The target is a bacterial 2-hydroxychromene-2-carboxylate isomerase.

Target sequence: MSAPQIDFFYDAVSPYAYLAATQIEALAQRHGAQLHWRPFFLGKVLEASANRPPLTVPAKFRYMLDDLQLWARLYGVPLRKPDNFPASTVSAQRIACALEGARLAAWAPASCRAYWGEGRDISQPEVLGAIAGELGWNPDEILALAQSAPAKEQLRLNTEEALSRGAFGAPAIFLGERMFWGNDRLVLLEACLAGKL

Starting minibinder: SSFEFLVMAAKLFLLMVAGDAGVNADQLKLDGDEYVATKEAEDDGLEYAEKEMEVDGNLYKFVLVRDPKAKPKKKGYAVYKLKVKKLKKN

The two are predicted to dock like this:
């Protein structure tokens, strides 16, 4: 019997992808599931799905900010809204698309944390290089990955796959055919993995 | 403020249509009846994009357009204008 497979589609621009990213590895490990970090591009997902963003409705945005703080306190993780939200995360996502295995598993949560945990401007090459250095990697090598044709193509392919599977926002988390959208659905994902659903 | 939400909406627009937001929505300035910003960004072939979005109860038109006559300072870049105009309600 093969282990359950979790596809975690994320974009570092999403604060809820960050929150879920702080929990998803431990969740997968508790249930013997294999976690796949799947960087995609949220801007394209929102455009293609005609999803209405909550940040253009002031009351919803204020609700979201309070909600984020409550989740971060519950999880015991930092949360600091970046001054430039929403910033371009395409370079961070392209880097992730050029990585695999242990390096991808390190980059994905680190880049999300840098943006929403620490409020760093991850649209800037110098910040992305600093994150790479903090992980013990060569900044110049990592920054070159953001510009590579294979990384650009892989981000497009991942994004189109997520859309074809029904994604309309981030994080989009798949267990087989079932999608769980958002950090607040991790409880249901875990219940499914536990055989309670 | 209302303007802060308009800037966030413009950034969202750029994420949806451009991906690489070389145009900086934080630099929007009123020019007549619309807000305008100009910036260089990588030339990935995008010529024109538009979207109408409601922001805090008002309808706006967001436009990103390449300026083919402007010469970018960096190779592989193009110059773009971001325009945001409030639409009149019928």
């Amino acid at each position: 019997m093969s282990a359950p497979q979790i596809d975690f589609f994320y974009d570092a621009v999403s604060p809820y992808a960050y929150l879920a990213a702080t929990q998803i590895e431990a969740l997968a490990q508790r249930h013997g599931a294999q976690l796949h970090w799947r960087p995609f591009f949220l801007g394209k997902v929102l455009e293609a799905s005609a999803n209405r963003p909550p940040l253009t409705v002031p009351a919803k945005f204020r609700y979201m900010l309070d909600d984020l703080q409550l989740w971060a306190r519950l999880y015991g993780v930092p949360l600091r809204k970046p001054d430039n939200f929403p910033a371009s995360t395409v370079s961070a996502q392209r880097i992730a698309c050029a990585l695999e295995g242990a390096r991808l598993a390190a980059w994905a949560p680190a880049s999300c944390r840098a943006y929403w945990g620490e409020g760093r401007d991850i649209s800037q090459p110098e910040v992305l290089g600093a994150i790479a250095g903090e992980l013990g990697w060569n900044p110049d090598e990592i920054l070159a990955l953001a510009q590579s044709a294979p990384a650009k193509e892989q981000l497009r392919l991942n994004t189109e796959e997520a859309l074809s599977r029904g994604a309309f926002g981030a994080p989009a988390i798949f267990l087989g055919e079932r999608m769980f959208w958002g950090n607040d659905r991790l409880v249901l994902l875990e219940a499914c993995l536990a055989g309670k659903l | 403020s209302s303007f802060e939400f308009l800037v966030m909406a413009a950034k969202l627009f750029l994420l949806m249509v451009a991906g690489d937001a070389g145009v900086n929505a934080d630099q929007l300035k009123l020019d007549g009846d619309e807000y305008v910003a100009t910036k260089e960004a990588e030339d990935d072939g995008l010529e024109y994009a538009e979207k109408e979005m409601e922001v805090d109860g008002n309808l706006y038109k967001f436009v990103l357009v390449r300026d083919p006559k402007a010469k970018p300072k960096k190779k592989g870049y193009a110059v773009y204008k971001l325009k945001v105009k409030k639409l009149k309600k019928n």

All structures and outcomes below are computed predictions, and none has been checked by experiment.

Q: What does A21E do to the starting design, our initial reference?

A: It is predicted to be tolerated. The binder's loop residue Ala21 only grazes target Ser88. The longer glutamate also brushes Ser91 and Ser123 but forms nothing firm, and the reference stays.

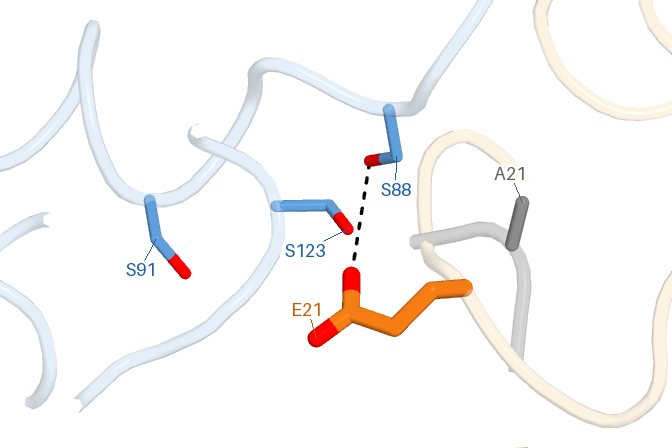
A21E near target Ser88, Ser91 and Ser123, with the old side chain gray, the new one orange and target residues blue. These views use one predicted model apiece and draw its polar contacts as dashes; the description keeps to bonds found in a majority of the models.

Q: How do K11Y and M16S fare together?

A: They are a large predicted loss. In the binder's first helix, Lys11 rests on target Pro86, and Met16 on target Gly43, Leu46 and Glu47. The new design has no reliable placement on the target, so neither swap's role can be read from contacts.

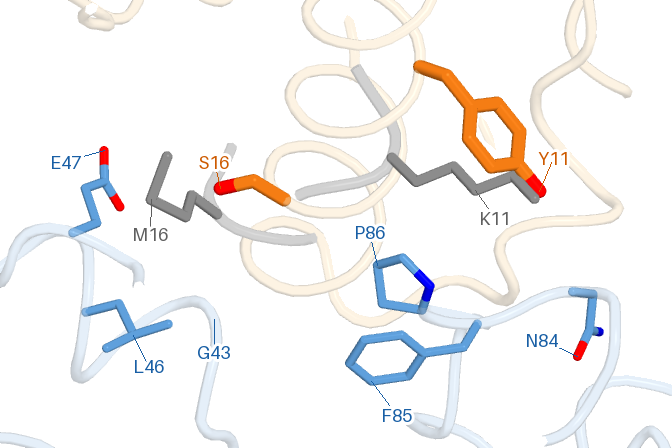
K11Y and M16S, overlaid on the reference pose, with target Gly43, Leu46, Glu47, Asn84, Phe85 and Pro86.

Q: What about K11L alone?

A: This is predicted to be severely damaging, and again the binding pose is uncertain. Leucine could in principle cover target Pro86, so lysine's reach or charged tip may be what matters.

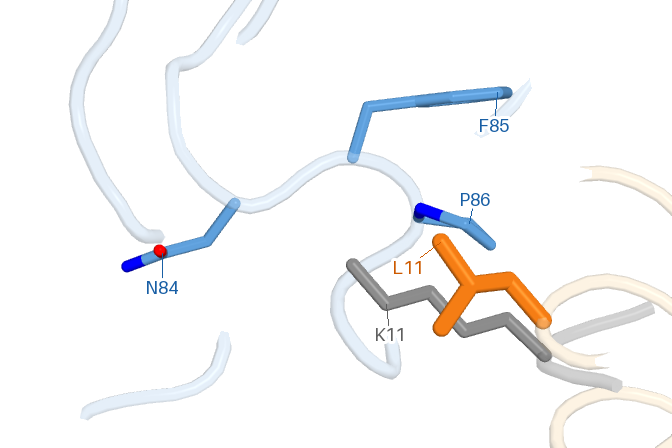
K11L beside target Asn84, Phe85 and Pro86.

Q: What comes of L15M?

A: It is a predicted gain and becomes the reference. Both side chains lie against target Gly43 from the first helix. Nearby, binder Lys11 gains a hydrogen bond to the backbone of target Asn84, while binder Met16 comes off Gly43. Flexible, unbranched methionine may let the helix settle more comfortably.

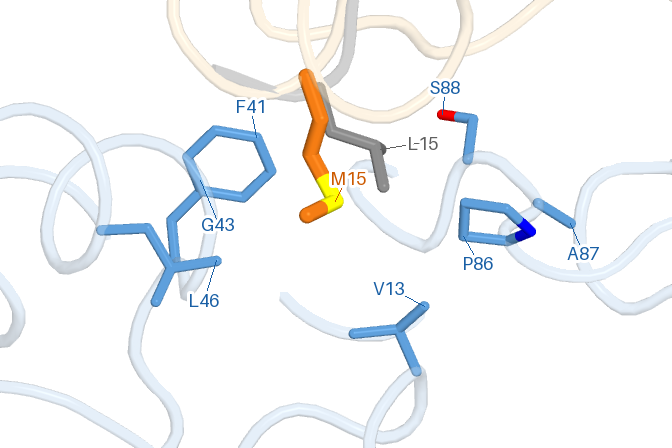
L15M among target Val13, Phe41, Gly43, Leu46, Pro86, Ala87 and Ser88.

Q: Does the binder swap E47D change anything?

A: It is predicted to be neutral, so the reference stands. Neither acid makes lasting contact with the target from this loop, and the charge is unchanged.

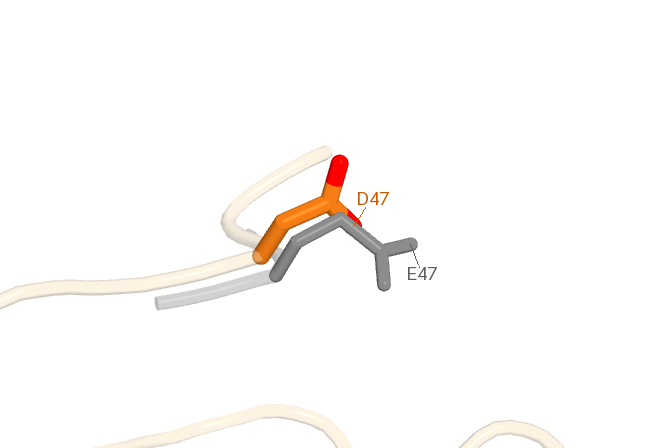
E47D, with no target residue near enough to draw.

Q: How does the pair M8L and E42A perform?

A: The design is a much poorer predicted binder. In the first helix, Met8 spans target Phe61 and Pro86, whereas leucine keeps only Phe61. On the binder's second strand, alanine gives up Glu42's salt bridges to target Arg94 and Lys152. Binder Lys11 also loses its hydrogen bond to Asn84. Either swap could be responsible.

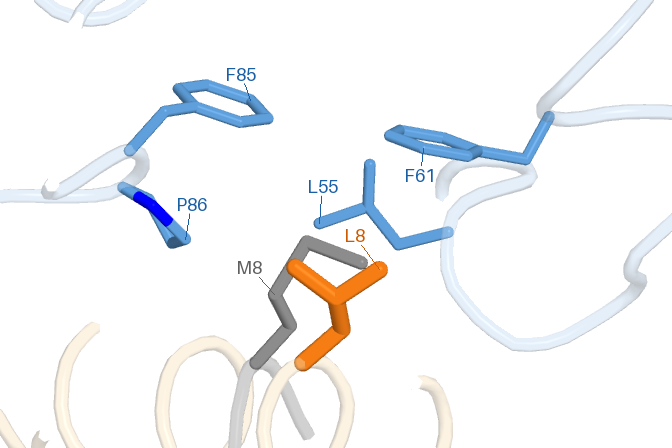
M8L with target Leu55, Phe61, Phe85 and Pro86.

Q: What is the effect of F5L?

A: It is predicted to be damaging. Phe5, early in the binder's first helix, sits against target Pro58 and Phe61. Leucine holds only Pro58, which suggests that the aromatic ring is needed to reach Phe61.

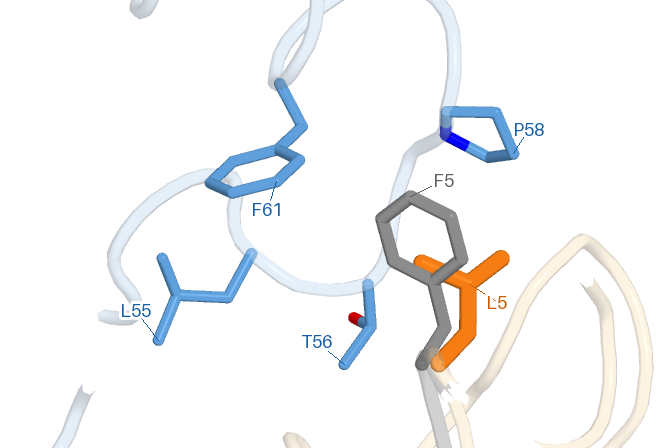
F5L with target Leu55, Thr56, Pro58 and Phe61.

Q: And M8A with A9S?

A: Together they bring a steep predicted loss. Ala8 leaves target Phe61 and only skims Leu55 and Pro86. Ser9, like the alanine it replaces, hardly meets the target, and binder Val55 slips off target Thr56. The lost methionine packing is a plausible cause, though the pair cannot prove it.

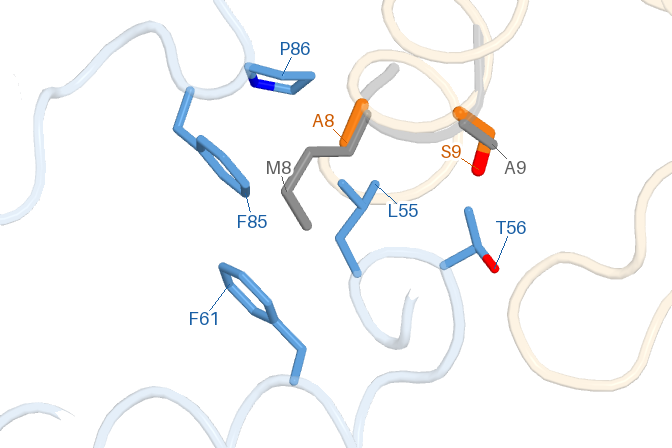
M8A and A9S with target Leu55, Thr56, Phe61, Phe85 and Pro86.

Q: Where do A9H and K11T leave the design?

A: It is a far poorer predicted binder, with no dependable pose. Histidine adds bulk where Ala9 just brushes target Thr56, and threonine is probably too short to copy Lys11's contacts with target Asn84 and Pro86. Every design so far that replaces Lys11 has lacked a clear pose.

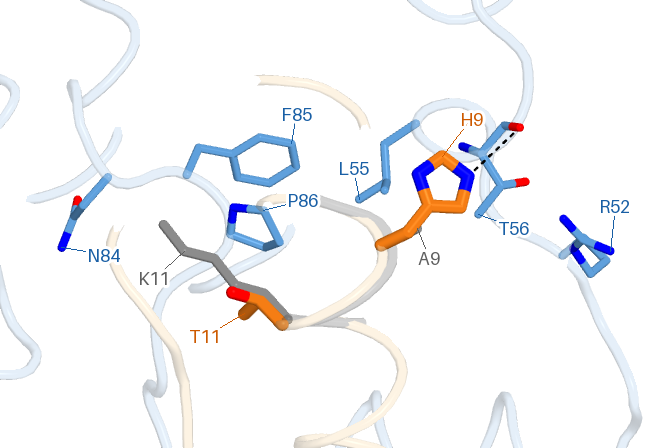
A9H and K11T with target Arg52, Leu55, Thr56, Asn84, Phe85 and Pro86.

Q: What happens with E42D and D56Y?

A: The combination is predicted to be highly damaging. Asp42 keeps the salt bridges to target Arg94 and Lys152 and also leans on Lys152. In a binder loop, Tyr56 still meets target Pro58 but loses Asp56's backbone-to-backbone hydrogen bond with target Thr56. That makes D56Y the likelier cause.

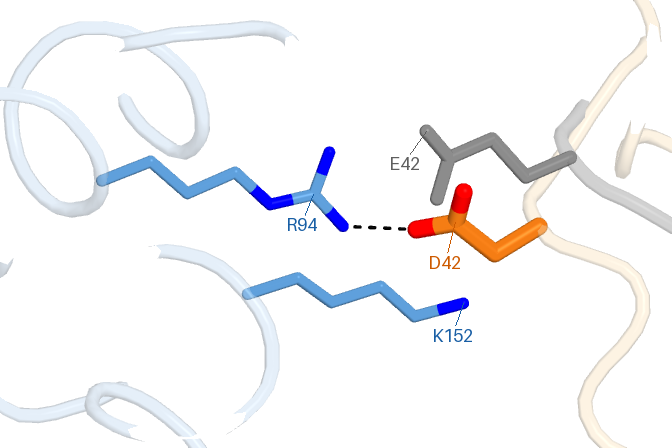
E42D facing target Arg94 and Lys152.

Q: How about V55F with D56E?

A: The result is a large predicted loss. Val55, on the binder's third strand, nestles against target Thr56, which the bulkier phenylalanine scarcely touches. Glu56 keeps target Pro58 but, like tyrosine, loses the backbone bond to Thr56. Keeping the negative charge is apparently not enough to preserve this geometry.

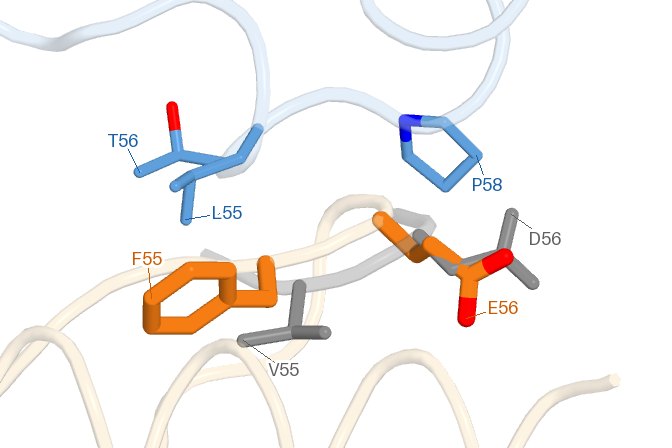
V55F and D56E with target Leu55, Thr56 and Pro58.

Q: What do F5I and E54I do together?

A: They make a poorer predicted binder. Ile5 keeps target Pro58 and loses Phe61, just as leucine did. On the third strand, position 54 retains its hydrogen bond to target Thr56, which uses the binder's backbone. The missing ring is the more probable explanation.

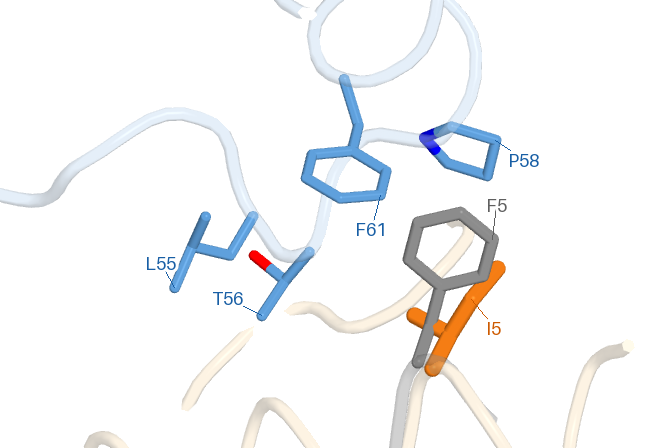
F5I with target Leu55, Thr56, Pro58 and Phe61.

Q: How does V17L turn out?

A: It is a predicted loss. Both valine and leucine make only glancing contact with target Glu47 from the first helix, so the contacts don't explain this result.

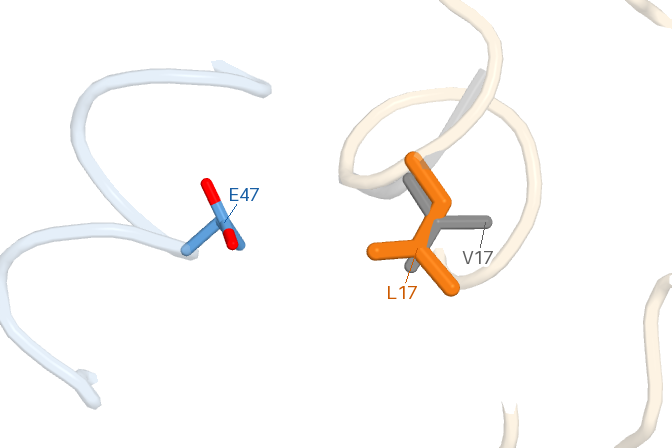
V17L near target Glu47.

Q: What follows from M16F and A21V?

A: They are predicted to be strongly damaging. Phe16 lies on target Leu46 and Glu47 as methionine did, while Val21 loses alanine's faint contacts with target Pro86, Ala87 and Ser88. Binder Met15 picks up Pro86 and binder Met8 lets it go. The rigid ring may shift the helix, but the swaps cannot be separated.

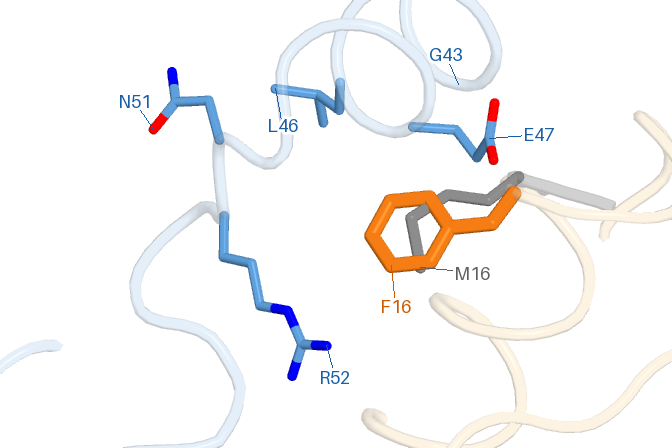
M16F with target Gly43, Leu46, Glu47, Asn51 and Arg52.

Q: What does F5Y do?

A: It is predicted to be tolerated, leaving the reference in place. Tyrosine covers both target Pro58 and Phe61, unlike leucine or isoleucine. This supports the idea that the ring matters, while the added hydroxyl brings no clear benefit.

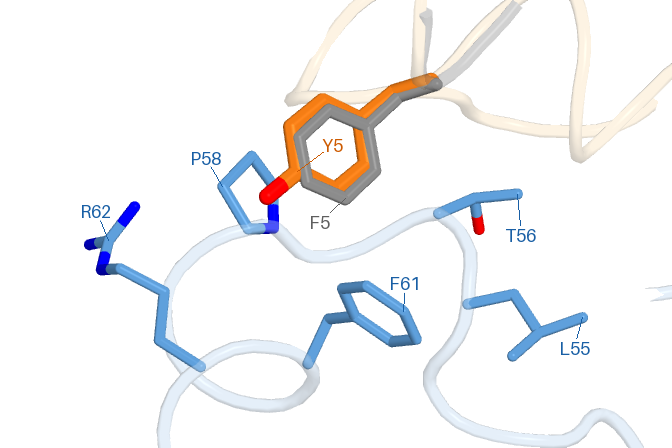
F5Y with target Leu55, Thr56, Pro58, Phe61 and Arg62.

Q: What is the outcome of A9T?

A: It is a predicted loss. Threonine presses on target Thr56, which alanine only grazed, but binder Val55 loses its own contact there. As with Ser9, a larger side chain seems to compete with the neighbouring strand.

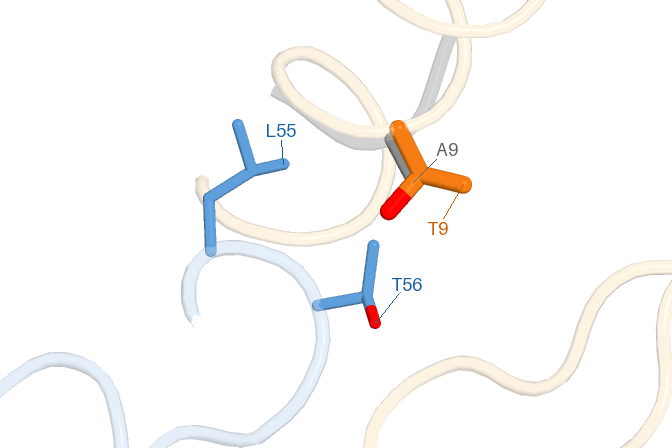
A9T beside target Leu55 and Thr56.

Q: How do G22Q and V63T fare?

A: The pair is predicted to be advantageous, and this design becomes the reference. In the binder loop where Gly22 had no stable contact, glutamine rests on target Ser88 and hydrogen bonds to its backbone and to target Ser123. Position 63, on the fourth strand, stays clear of the target. Binder Met16 gains contact with target Arg52, although binder Lys51 now sits near that like charge. Glutamine's amide probably drives the gain, but neither swap is tested alone.

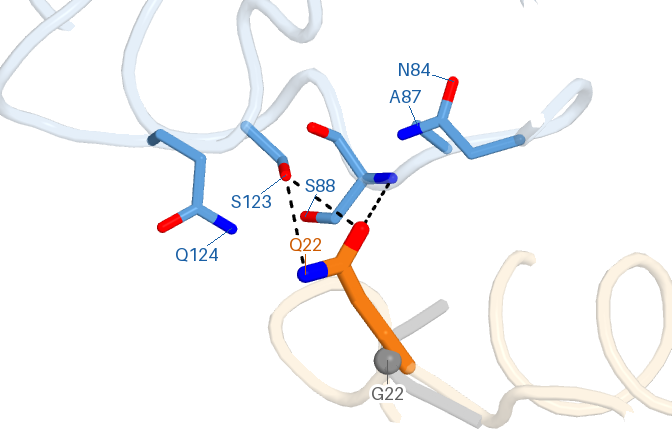
G22Q with target Asn84, Ala87, Ser88, Ser123 and Gln124.

Q: What about E42P?

A: It is predicted to be damaging. Proline removes the salt bridges to target Arg94 and Lys152 and may also distort the strand. Binder Met15 gains contact with target Phe41, which apparently does not compensate.

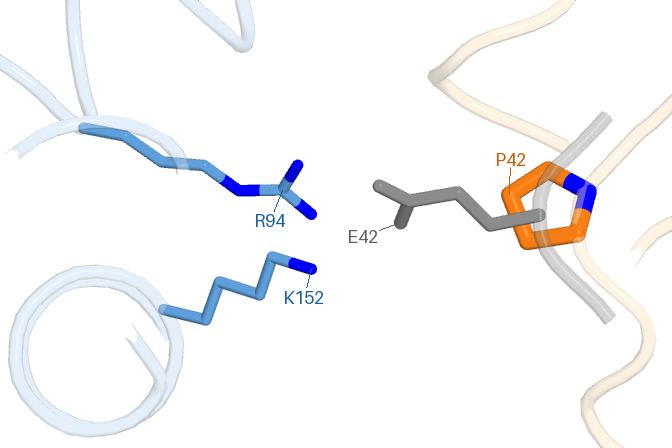
E42P with target Arg94 and Lys152.

The best design overall carries L15M, G22Q and V63T. It is a much better predicted binder than the start, with a confidently modelled interface.

Final sequence: SSFEFLVMAAKLFLMMVAGDAQVNADQLKLDGDEYVATKEAEDDGLEYAEKEMEVDGNLYKFTLVRDPKAKPKKKGYAVYKLKVKKLKKN

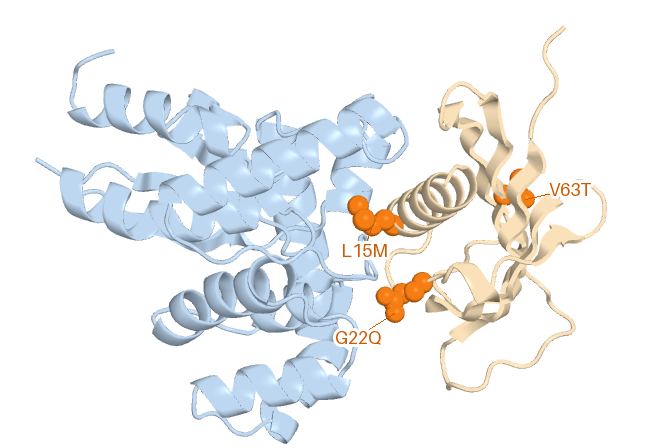
The final complex, with the target pale blue, the binder pale orange and side chains that differ from the start as orange spheres.

For this target, the predictions favor a helix with an aromatic ring at position 5 against target Pro58 and Phe61, and long, flexible side chains beyond it. Binder Met8 spans Phe61 and Pro86, Lys11 reaches Pro86 and the Asn84 backbone, Met15 covers Val13, Leu42 and Gly43, and Met16 meets Leu46, Glu47 and Arg52. Binder Leu12, never varied, rests on Pro53. The case for Met8 and Met16 comes only from paired swaps.

Outside the helix, they favor an acid at binder position 42 facing target Arg94 and Lys152, and probably glutamine at 22, joining the backbone of binder Gly19 at target Ser88. Binder Glu54, Val55 and Asp56 hold target Thr56 through backbone hydrogen bonds and close packing.

The predictions argue against replacing Lys11, dropping the ring at 5, enlarging Ala9, putting leucine at 17 or proline at 42, and disturbing the backbone pairing at 56.